# Mutations in a minibinder against a diguanylate cyclase

The starting design is a 66-residue minibinder that lays a short strand and a helix against a diguanylate cyclase from Paraglaciecola agarilytica. All structures and binding outcomes here are computed, and none has been measured.

Target, possibly one domain of the protein: MIDIDYFKQFNDEYGHLVADDQLKLTASTLKESLHRPTDITARYGGEEFICVLPDTGAEGAKQVAERILRHIRALEIPHKLSPHKYLTVSVGTASIEAKQNYNTDLTALADRNLYKAKNTGRNKAI

Starting binder: SNIYIDIAAMSLKEFRRTVREMAEALGVPVSEFGLDKLAKETPENDEKLKQSIVKLMLIYAAQVSQ

The two are predicted to dock like this:
Amino acid sequence: MIDIDYFKQFNDEYGHLVADDQLKLTASTLKESLHRPTDITARYGGEEFICVLPDTGAEGAKQVAERILRHIRALEIPHKLSPHKYLTVSVGTASIEAKQNYNTDLTALADRNLYKAKNTGRNKAI
Amino acid sequence: SNIYIDIAAMSLKEFRRTVREMAEALGVPVSEFGLDKLAKETPENDEKLKQSIVKLMLIYAAQVSQ
């Protein structure tokens, strides 16, 4: 689970057209951060994204999350209302064994970790 | 190279079609998603359809990992 930090404020400050361009750039950056043809990037909400990584454990998911954070930071998109001065994302990760239950528990855990990342400073992955 | 899905941009018609198509491709009974009960465009139904698509993506990931 991935959210763009302070995106409401970005949209209010820079306008909808500029914000939409940054959403597209964020989406393409997420796709470039995933290396396998079986990996999925999905836009779930206005500023929310999901990456689904087949055959990837917790350590692998964390490494991909850290790569995503680096790639977004490297874009250096100005965000003067952010404490970080640039557009950043926050990431919540979760992983389960393939034969276990693939229901909403995995999504709920990732969402909980995203919430924790946002409440502990943003611009990070848990 | 990898797969991209814009769930946020889907209409109700696109949600229902996508759930049906993904379920059929993955061998999951379409009836499990209750599409008949989700015909009305409401915030609750939209969220259930989004969650159904995420569930199907997770089923896909489990099948690919085998």

The binder's strand, Ile3 to Asp6, pairs with the target strand around Thr41, and the backbone hydrogen bonds continue through binder Ile7 and Ala8. The binder's second helix runs from target Tyr44, across a hydrophobic patch formed by Ile40, Ala42, Ile50 and Val52, to Pro54 and Asp55.

Each step mutates the running best, initially this design, and is compared with it. Mutations carry forward only where stated.

## Step 1: I7D and L58M

The I7D/L58M variant's predicted affinity for the target falls sharply. No reliable pose emerges, so only the old contacts can be read: binder Ile7 rests against target Ala42 and Tyr44, and binder Leu58 against target Val52 and Leu106. Burying a charge at position 7 is plausibly costly, although the methionine may contribute.

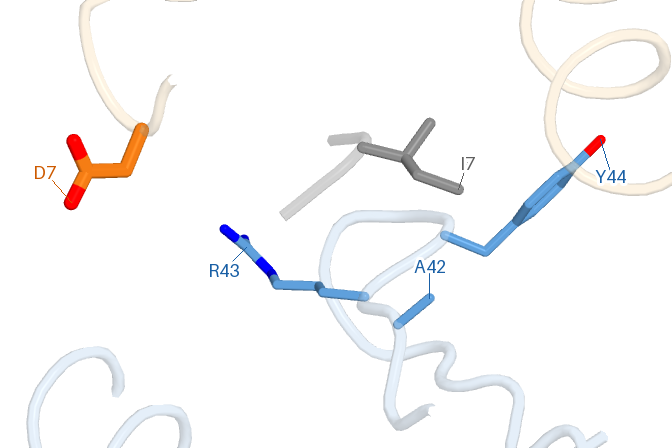
I7D laid onto the earlier pose near target Ala42, Arg43 and Tyr44, with the old side chain gray, the new one orange and target residues blue. In every panel, a dashed line is a polar contact in that particular model; the text follows the consensus of the predictions, so the two can differ.

## Step 2: S1Y and Y60M

S1Y with Y60M is predicted to be strongly affinity-reducing. In the second helix, Tyr60 hydrogen-bonds to the backbone of target Thr38 and lies against target Ile40. Methionine loses that bond and only grazes Ile40, and binder Ile5 also loses contact with Ile40. The terminal position 1 is peripheral with either side chain, making Y60M the likelier cause.

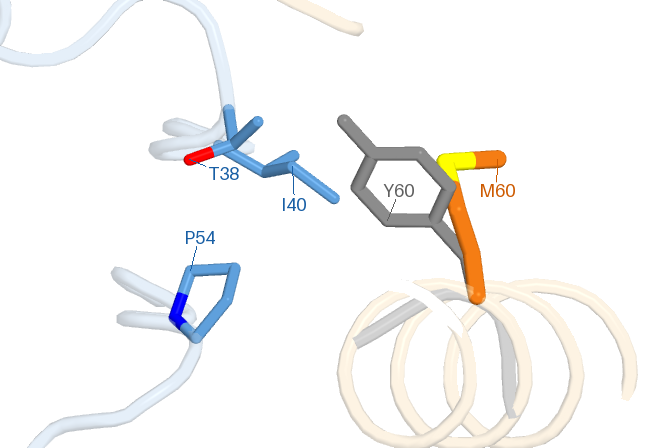
Y60M with target Thr38, Ile40 and Pro54.

## Step 3: E47D, K55R and A62S

Within the binder, E47D, K55R and A62S leave the predicted affinity about the same. The shorter Asp47 gives up a hydrogen bond to target Tyr44, Ser62 loses alanine's contact with target Tyr102, and position 55 stays off the interface. Neither lost contact appears essential, and the starting design remains the running best.

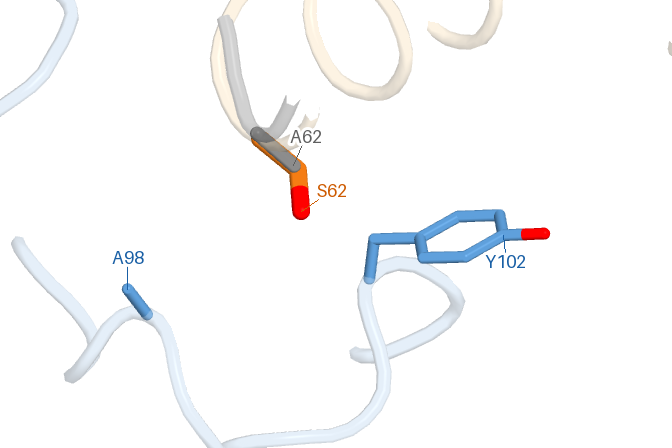
A62S with target Ala98 and Tyr102.

## Step 4: A25S, D46K and A62I

With A25S, D46K and A62I, the binder is predicted to bind more tightly, and this variant becomes the running best. Only position 62, late in the second helix, contacts the target: isoleucine meets Asn101 where alanine met Tyr102. The larger side chain may fill this edge better, but Ser25 and Lys46 could act indirectly through the fold or surface charge.

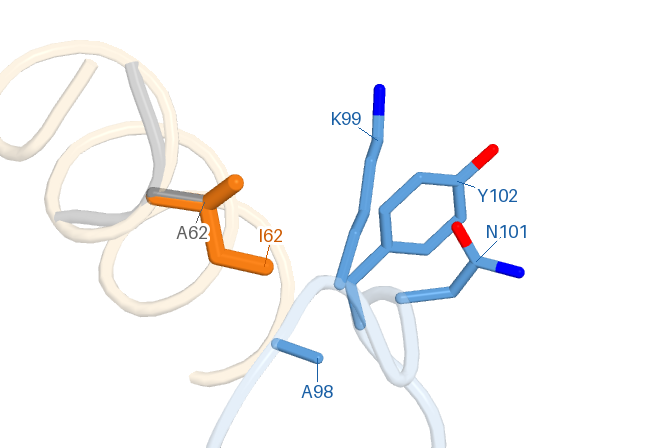
A62I with target Ala98, Lys99, Asn101 and Tyr102.

## Step 5: Y60F, A61E and V64T

The Y60F/A61E/V64T variant's modelled affinity drops steeply. Phe60 keeps its contact with target Ile40 but has no hydroxyl for the Thr38 backbone. Where Ala61 touches just target Pro54, glutamate also pushes a charge toward hydrophobic Ile40 and Val52. Thr64 loses valine's contacts with target Thr38 and Pro54. Binder Met57 and Leu58 both leave target Val52, suggesting that the helix no longer seats closely.

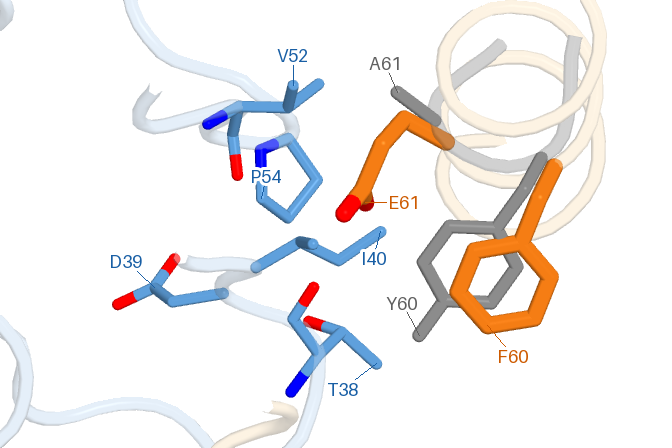
A61E and Y60F with target Thr38, Ile40, Val52 and Pro54.

## Step 6: N2M, I5W and I62V

The combination of N2M, I5W and I62V is computed to be affinity-reducing. Just ahead of the strand, Asn2 hydrogen-bonds to the backbone of target Lys31 and Leu34, which methionine's side chain cannot do. Trp5 preserves strand pairing but trades target Ile40 for Ala42, and Val62 loses target Asn101. Binder Ile7, Met57 and Leu58 also shed contacts, perhaps displaced by the bulky tryptophan.

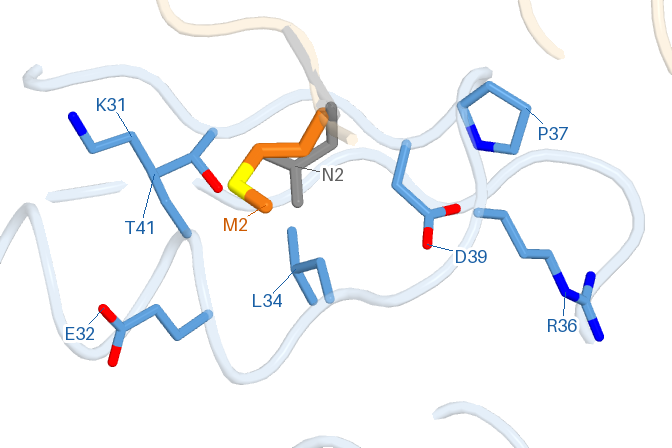
N2M with target Lys31, Leu34, Arg36, Pro37 and Asp39.

## Step 7: A8E, T18A and S65R

Together, A8E, T18A and S65R decrease the binder's predicted affinity. In the loop after the strand, Glu8 keeps alanine's contacts with target Arg43 and Gly45 and adds Gly46. At the helix end, Arg65 replaces serine's hydrogen bond to the backbone of target Asp55 with a salt bridge to that residue. Position 18 is off the interface. These richer contacts do not explain the decline.

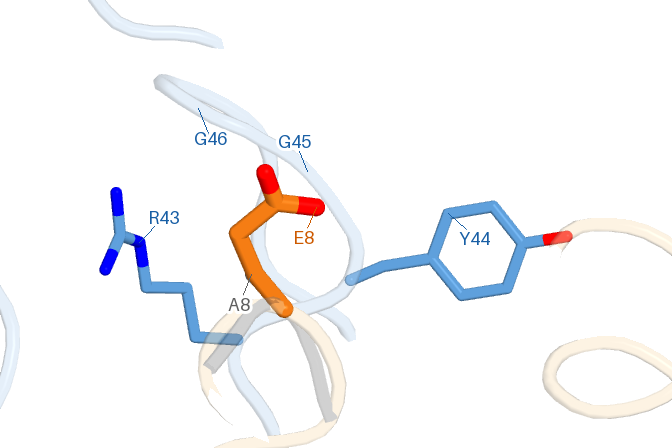
A8E with target Arg43, Tyr44, Gly45 and Gly46.

## Step 8: E32Y, K50H and Q51I

Once E32Y, K50H and Q51I are introduced, the binder is expected to bind more loosely. Early in the second helix, Lys50 lies along target Tyr44 and donates a hydrogen bond to its backbone. Histidine retains the contact but not the bond, probably for lack of reach. Position 51 still only brushes Tyr44, and position 32 stays clear of the target.

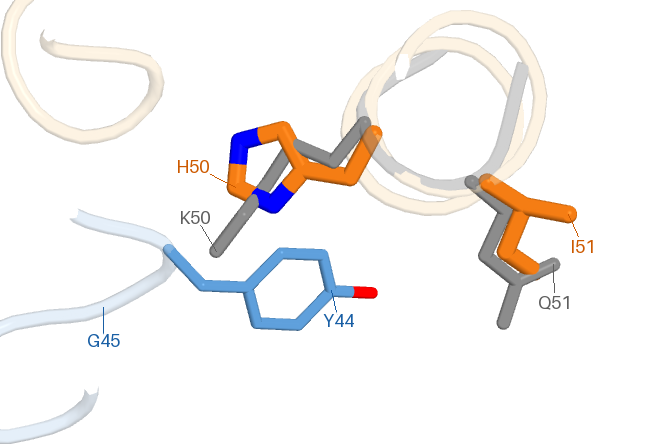
K50H and Q51I with target Tyr44 and Gly45.

## Step 9: A8V and A61K

The A8V/A61K variant's predicted affinity is much lower. Val8 loses the backbone hydrogen bond to target Arg43. Lys61 extends past target Pro54 to Val52 and Leu106 and bonds to the backbone of Leu53 and Thr56. Binder Tyr60 and Ile62 gain contacts, but farther along the interface binder Ile5, Glu47 and Val54 lose some. A long side chain at 61 may tilt the helix while valine disturbs the end of the strand pairing.

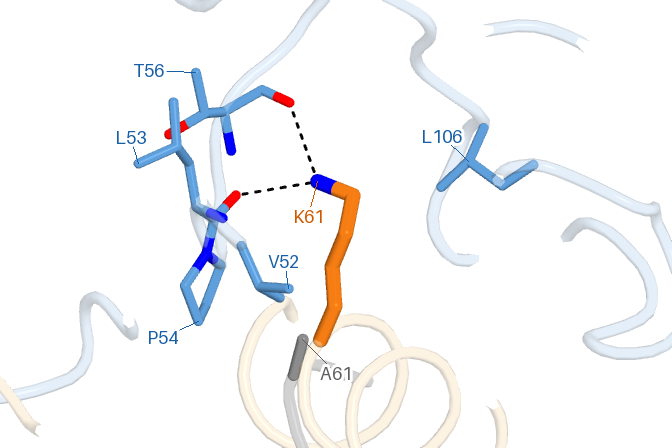
A61K with target Val52, Leu53, Pro54, Thr56 and Leu106.

## Step 10: I3L, I7G and Y60V

The set I3L, I7G and Y60V is modelled as severely affinity-reducing. The variant cannot be placed on the target with confidence. Glycine removes the side chain that covers target Ala42 and Tyr44, valine removes the Tyr60 ring beside target Ile40, and leucine reshapes a strand residue that also touches Ile40. Their separate effects are unresolved.

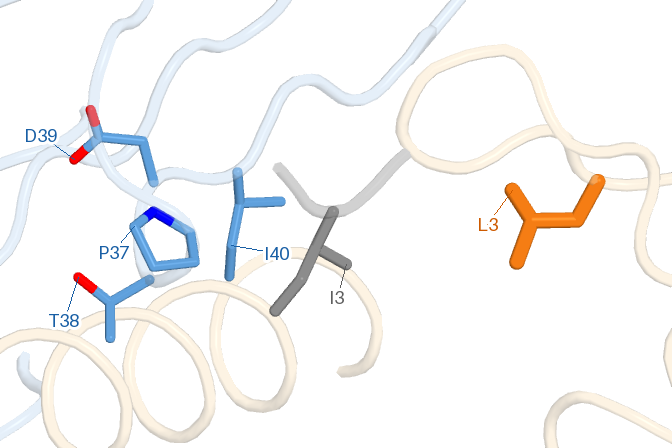
I3L laid onto the earlier pose near target Pro37, Thr38, Asp39 and Ile40.

## Step 11: L12F and F15K

Within the binder, L12F and F15K increase the predicted affinity, and both join the running best. They lie in the first helix, and neither position makes lasting contact with the target before or after. Binder Ile62 now rests against target Tyr102. A subtle adjustment of the binder's own fold is possible, but direct contacts at the mutated sites do not explain the gain.

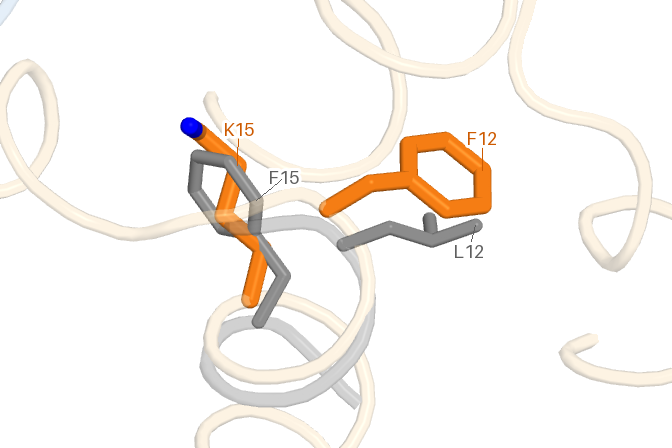
L12F and F15K, with no target residue close enough to be drawn.

## Step 12: K50L, I59M and V64H

With K50L, I59M and V64H in place, binding is predicted to loosen. Leu50 touches target Tyr44 but cannot bond to its backbone, and binder Glu47 leaves Tyr44 as well. Met59 keeps isoleucine's contact with target Tyr102. His64 retains target Pro54 but loses Thr38, and binder Met57 loses target Val52. The helix thus seems less well held at both ends.

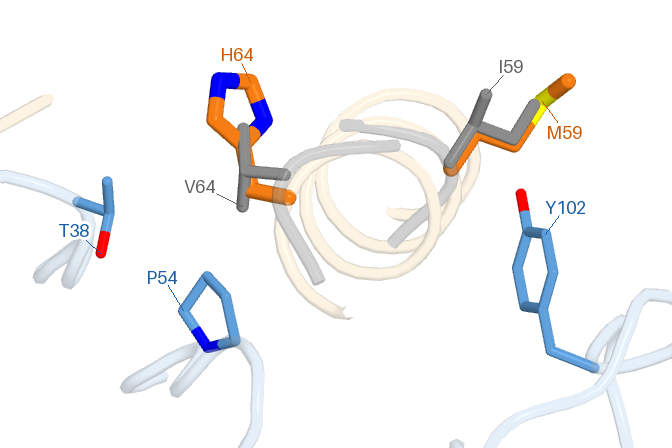
V64H and I59M with target Thr38, Pro54 and Tyr102.

## Step 13: K50E, V54A and I59Y

The K50E/V54A/I59Y variant's computed affinity decreases. Glutamate cannot donate lysine's hydrogen bond to the backbone of target Tyr44, and binder Glu47 again disengages. Val54 sits against target Tyr44 and Ile50, which alanine scarcely reaches. Tyr59 maintains contact with target Tyr102, so the weakened hold around Tyr44 is the more evident explanation.

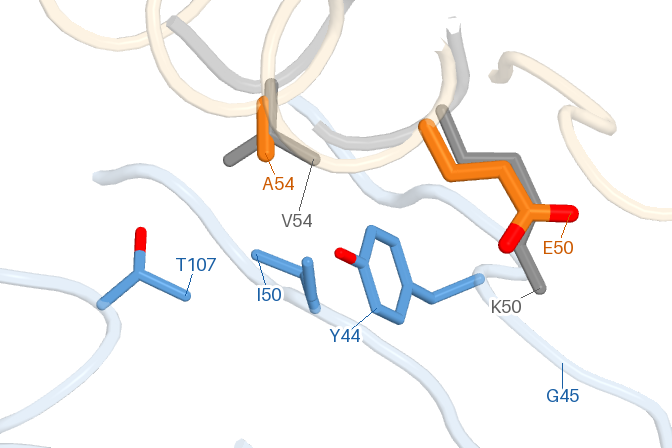
V54A and K50E with target Tyr44, Gly45, Ile50 and Thr107.

## Step 14: I3V, K50L and M57L

I3V with K50L and M57L is predicted to be affinity-reducing. Val3 keeps the backbone pairing with target Asp39 and Thr41 but no longer reaches Ile40. Leu57 holds target Ile40 and Val52 but misses Ala42, which the longer methionine touches. Leu50 repeats the losses at target Tyr44. Even conservative hydrophobic exchanges appear to leave this patch less fully covered.

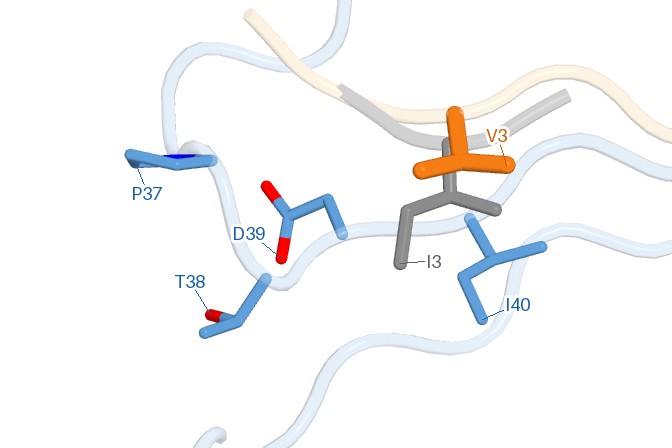
I3V with target Pro37, Thr38, Asp39 and Ile40.

## Step 15: I5A and A61L

Together, I5A and A61L greatly decrease the modelled affinity. Ala5 preserves strand pairing but loses target Ile40, while Leu61 spreads from target Pro54 onto Thr38, Ile40 and Val52. Binder Lys15 gains a hold on target Tyr44, but binder Ile7 leaves target Ala42, and binder Glu47 loses its hydrogen bond and nears the like charge of target Asp111. Glutamate, lysine and leucine at 61 all accompany large losses, which points to size as the problem, though none is tested alone.

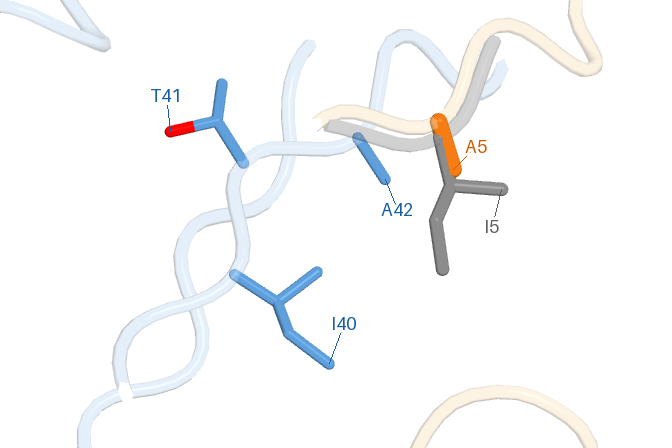
I5A with target Ile40, Thr41 and Ala42.

## Step 16: D6Y and L58F

Carrying D6Y and L58F, the binder is expected to bind far more loosely. Tyr6 still lies against target Arg43 but forfeits aspartate's salt bridge. Phe58 meets the same target residues as leucine, Val52 and Leu106, yet its bulk may shift the helix. Consistent with a shift, binder Lys15 replaces Glu47 at target Tyr44, and binder Ile5 replaces Ile7 at target Ala42.

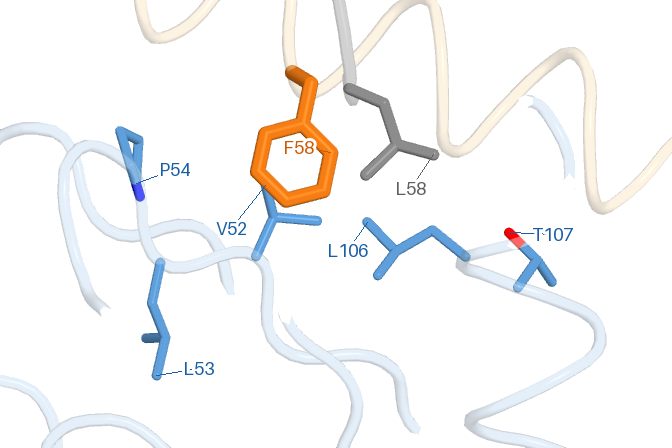
L58F with target Val52, Leu53, Pro54, Leu106 and Thr107.

## Step 17: I7T and K50L

The I7T/K50L variant's predicted affinity falls markedly. Thr7 adds hydrogen bonds to the backbone of target Arg43 and Tyr44 but gives up isoleucine's nonpolar contacts with Ala42 and Tyr44. Neighboring binder Ala8 loses its backbone bond to Arg43, and Leu50 again lacks lysine's hydrogen bond. The other K50L variants decline less, suggesting that polar bonds are a poor substitute for hydrophobic bulk at position 7.

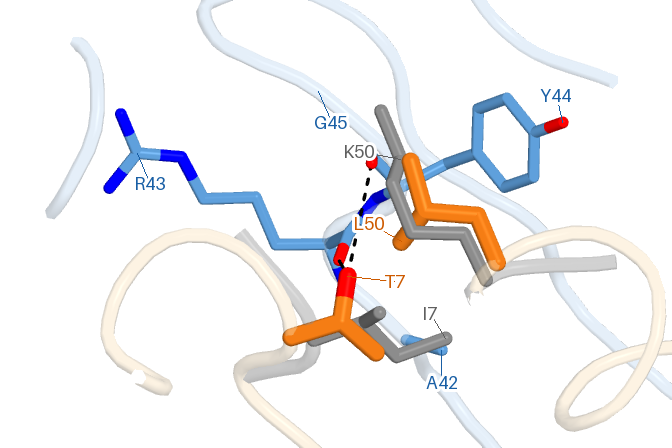
I7T and K50L with target Ala42, Arg43, Tyr44 and Gly45.

## Step 18: N2V, I7Q and E47L

The combination of N2V, I7Q and E47L is computed to be strongly affinity-reducing. Val2 lies against target Lys31, Leu34 and Asp39 without asparagine's hydrogen bonds. Gln7 keeps target Tyr44 but loses Ala42, and Leu47 hardly reaches Tyr44. Binder Met57 and Ile62 also lose contacts. Every replacement of Ile7 accompanies a large predicted loss, always alongside other mutations.

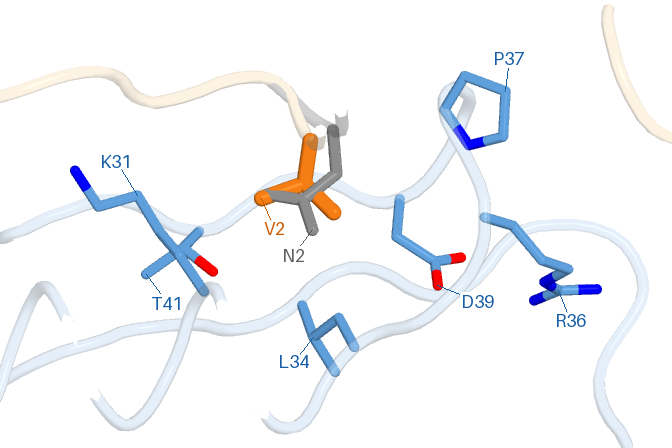
N2V with target Lys31, Leu34, Pro37 and Asp39.

## The final design and what the target favors

The overall best is the design from step 11, carrying L12F, F15K, A25S, D46K and A62I. Its modelled interface is confident, and its predicted binding is far better than that of the starting design.

Final binder: SNIYIDIAAMSFKEKRRTVREMAESLGVPVSEFGLDKLAKETPENKEKLKQSIVKLMLIYAIQVSQ

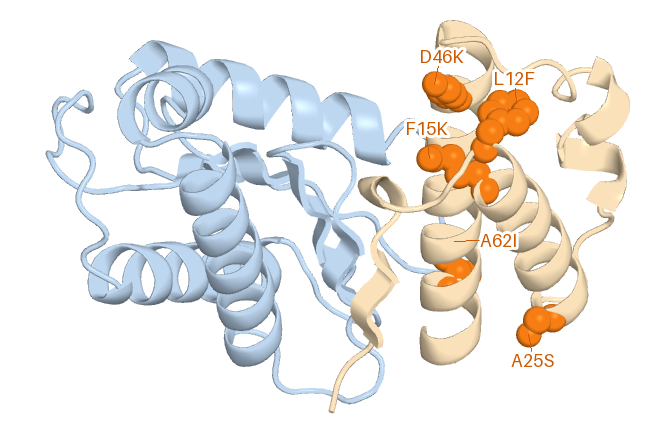
The final complex, with the target pale blue, the binder pale orange and the side chains that differ from the start as orange spheres.

Because mutations come in groups, preferences at single positions are inferences. The predictions favor a binder strand paired with target Asp39 to Arg43, with isoleucines at 3 and 5 covering target Ile40 and another at 7 against target Ala42 and Tyr44. Binder Asn2 supplies an amide for the target backbone, Asp6 an acid for target Arg43, and Ala8 a small residue that continues the pairing.

Along the second helix, they favor a long hydrogen-bond donor, Lys50, for the backbone of target Tyr44, and closely fitted hydrophobic residues at Val54, Met57, Leu58 and Val64. Tyr60 is preferred beside target Ile40, although its hydrogen bond is not seen in the final model. Position 61 should stay small against target Pro54, and Ser65 can bond to the backbone of target Asp55. Position 62 accommodates isoleucine near target Tyr102, and it and Glu47 appear to tolerate some variation.

The predictions disfavor polar residues or glycine at 7, enlargement at 61, loss of the donors at 2 and 50, and thinner coverage of the hydrophobic patch. Extra contacts do not by themselves improve predicted binding, whereas both gains include mutations away from the interface that leave the strand pairing and central hydrophobic contacts intact.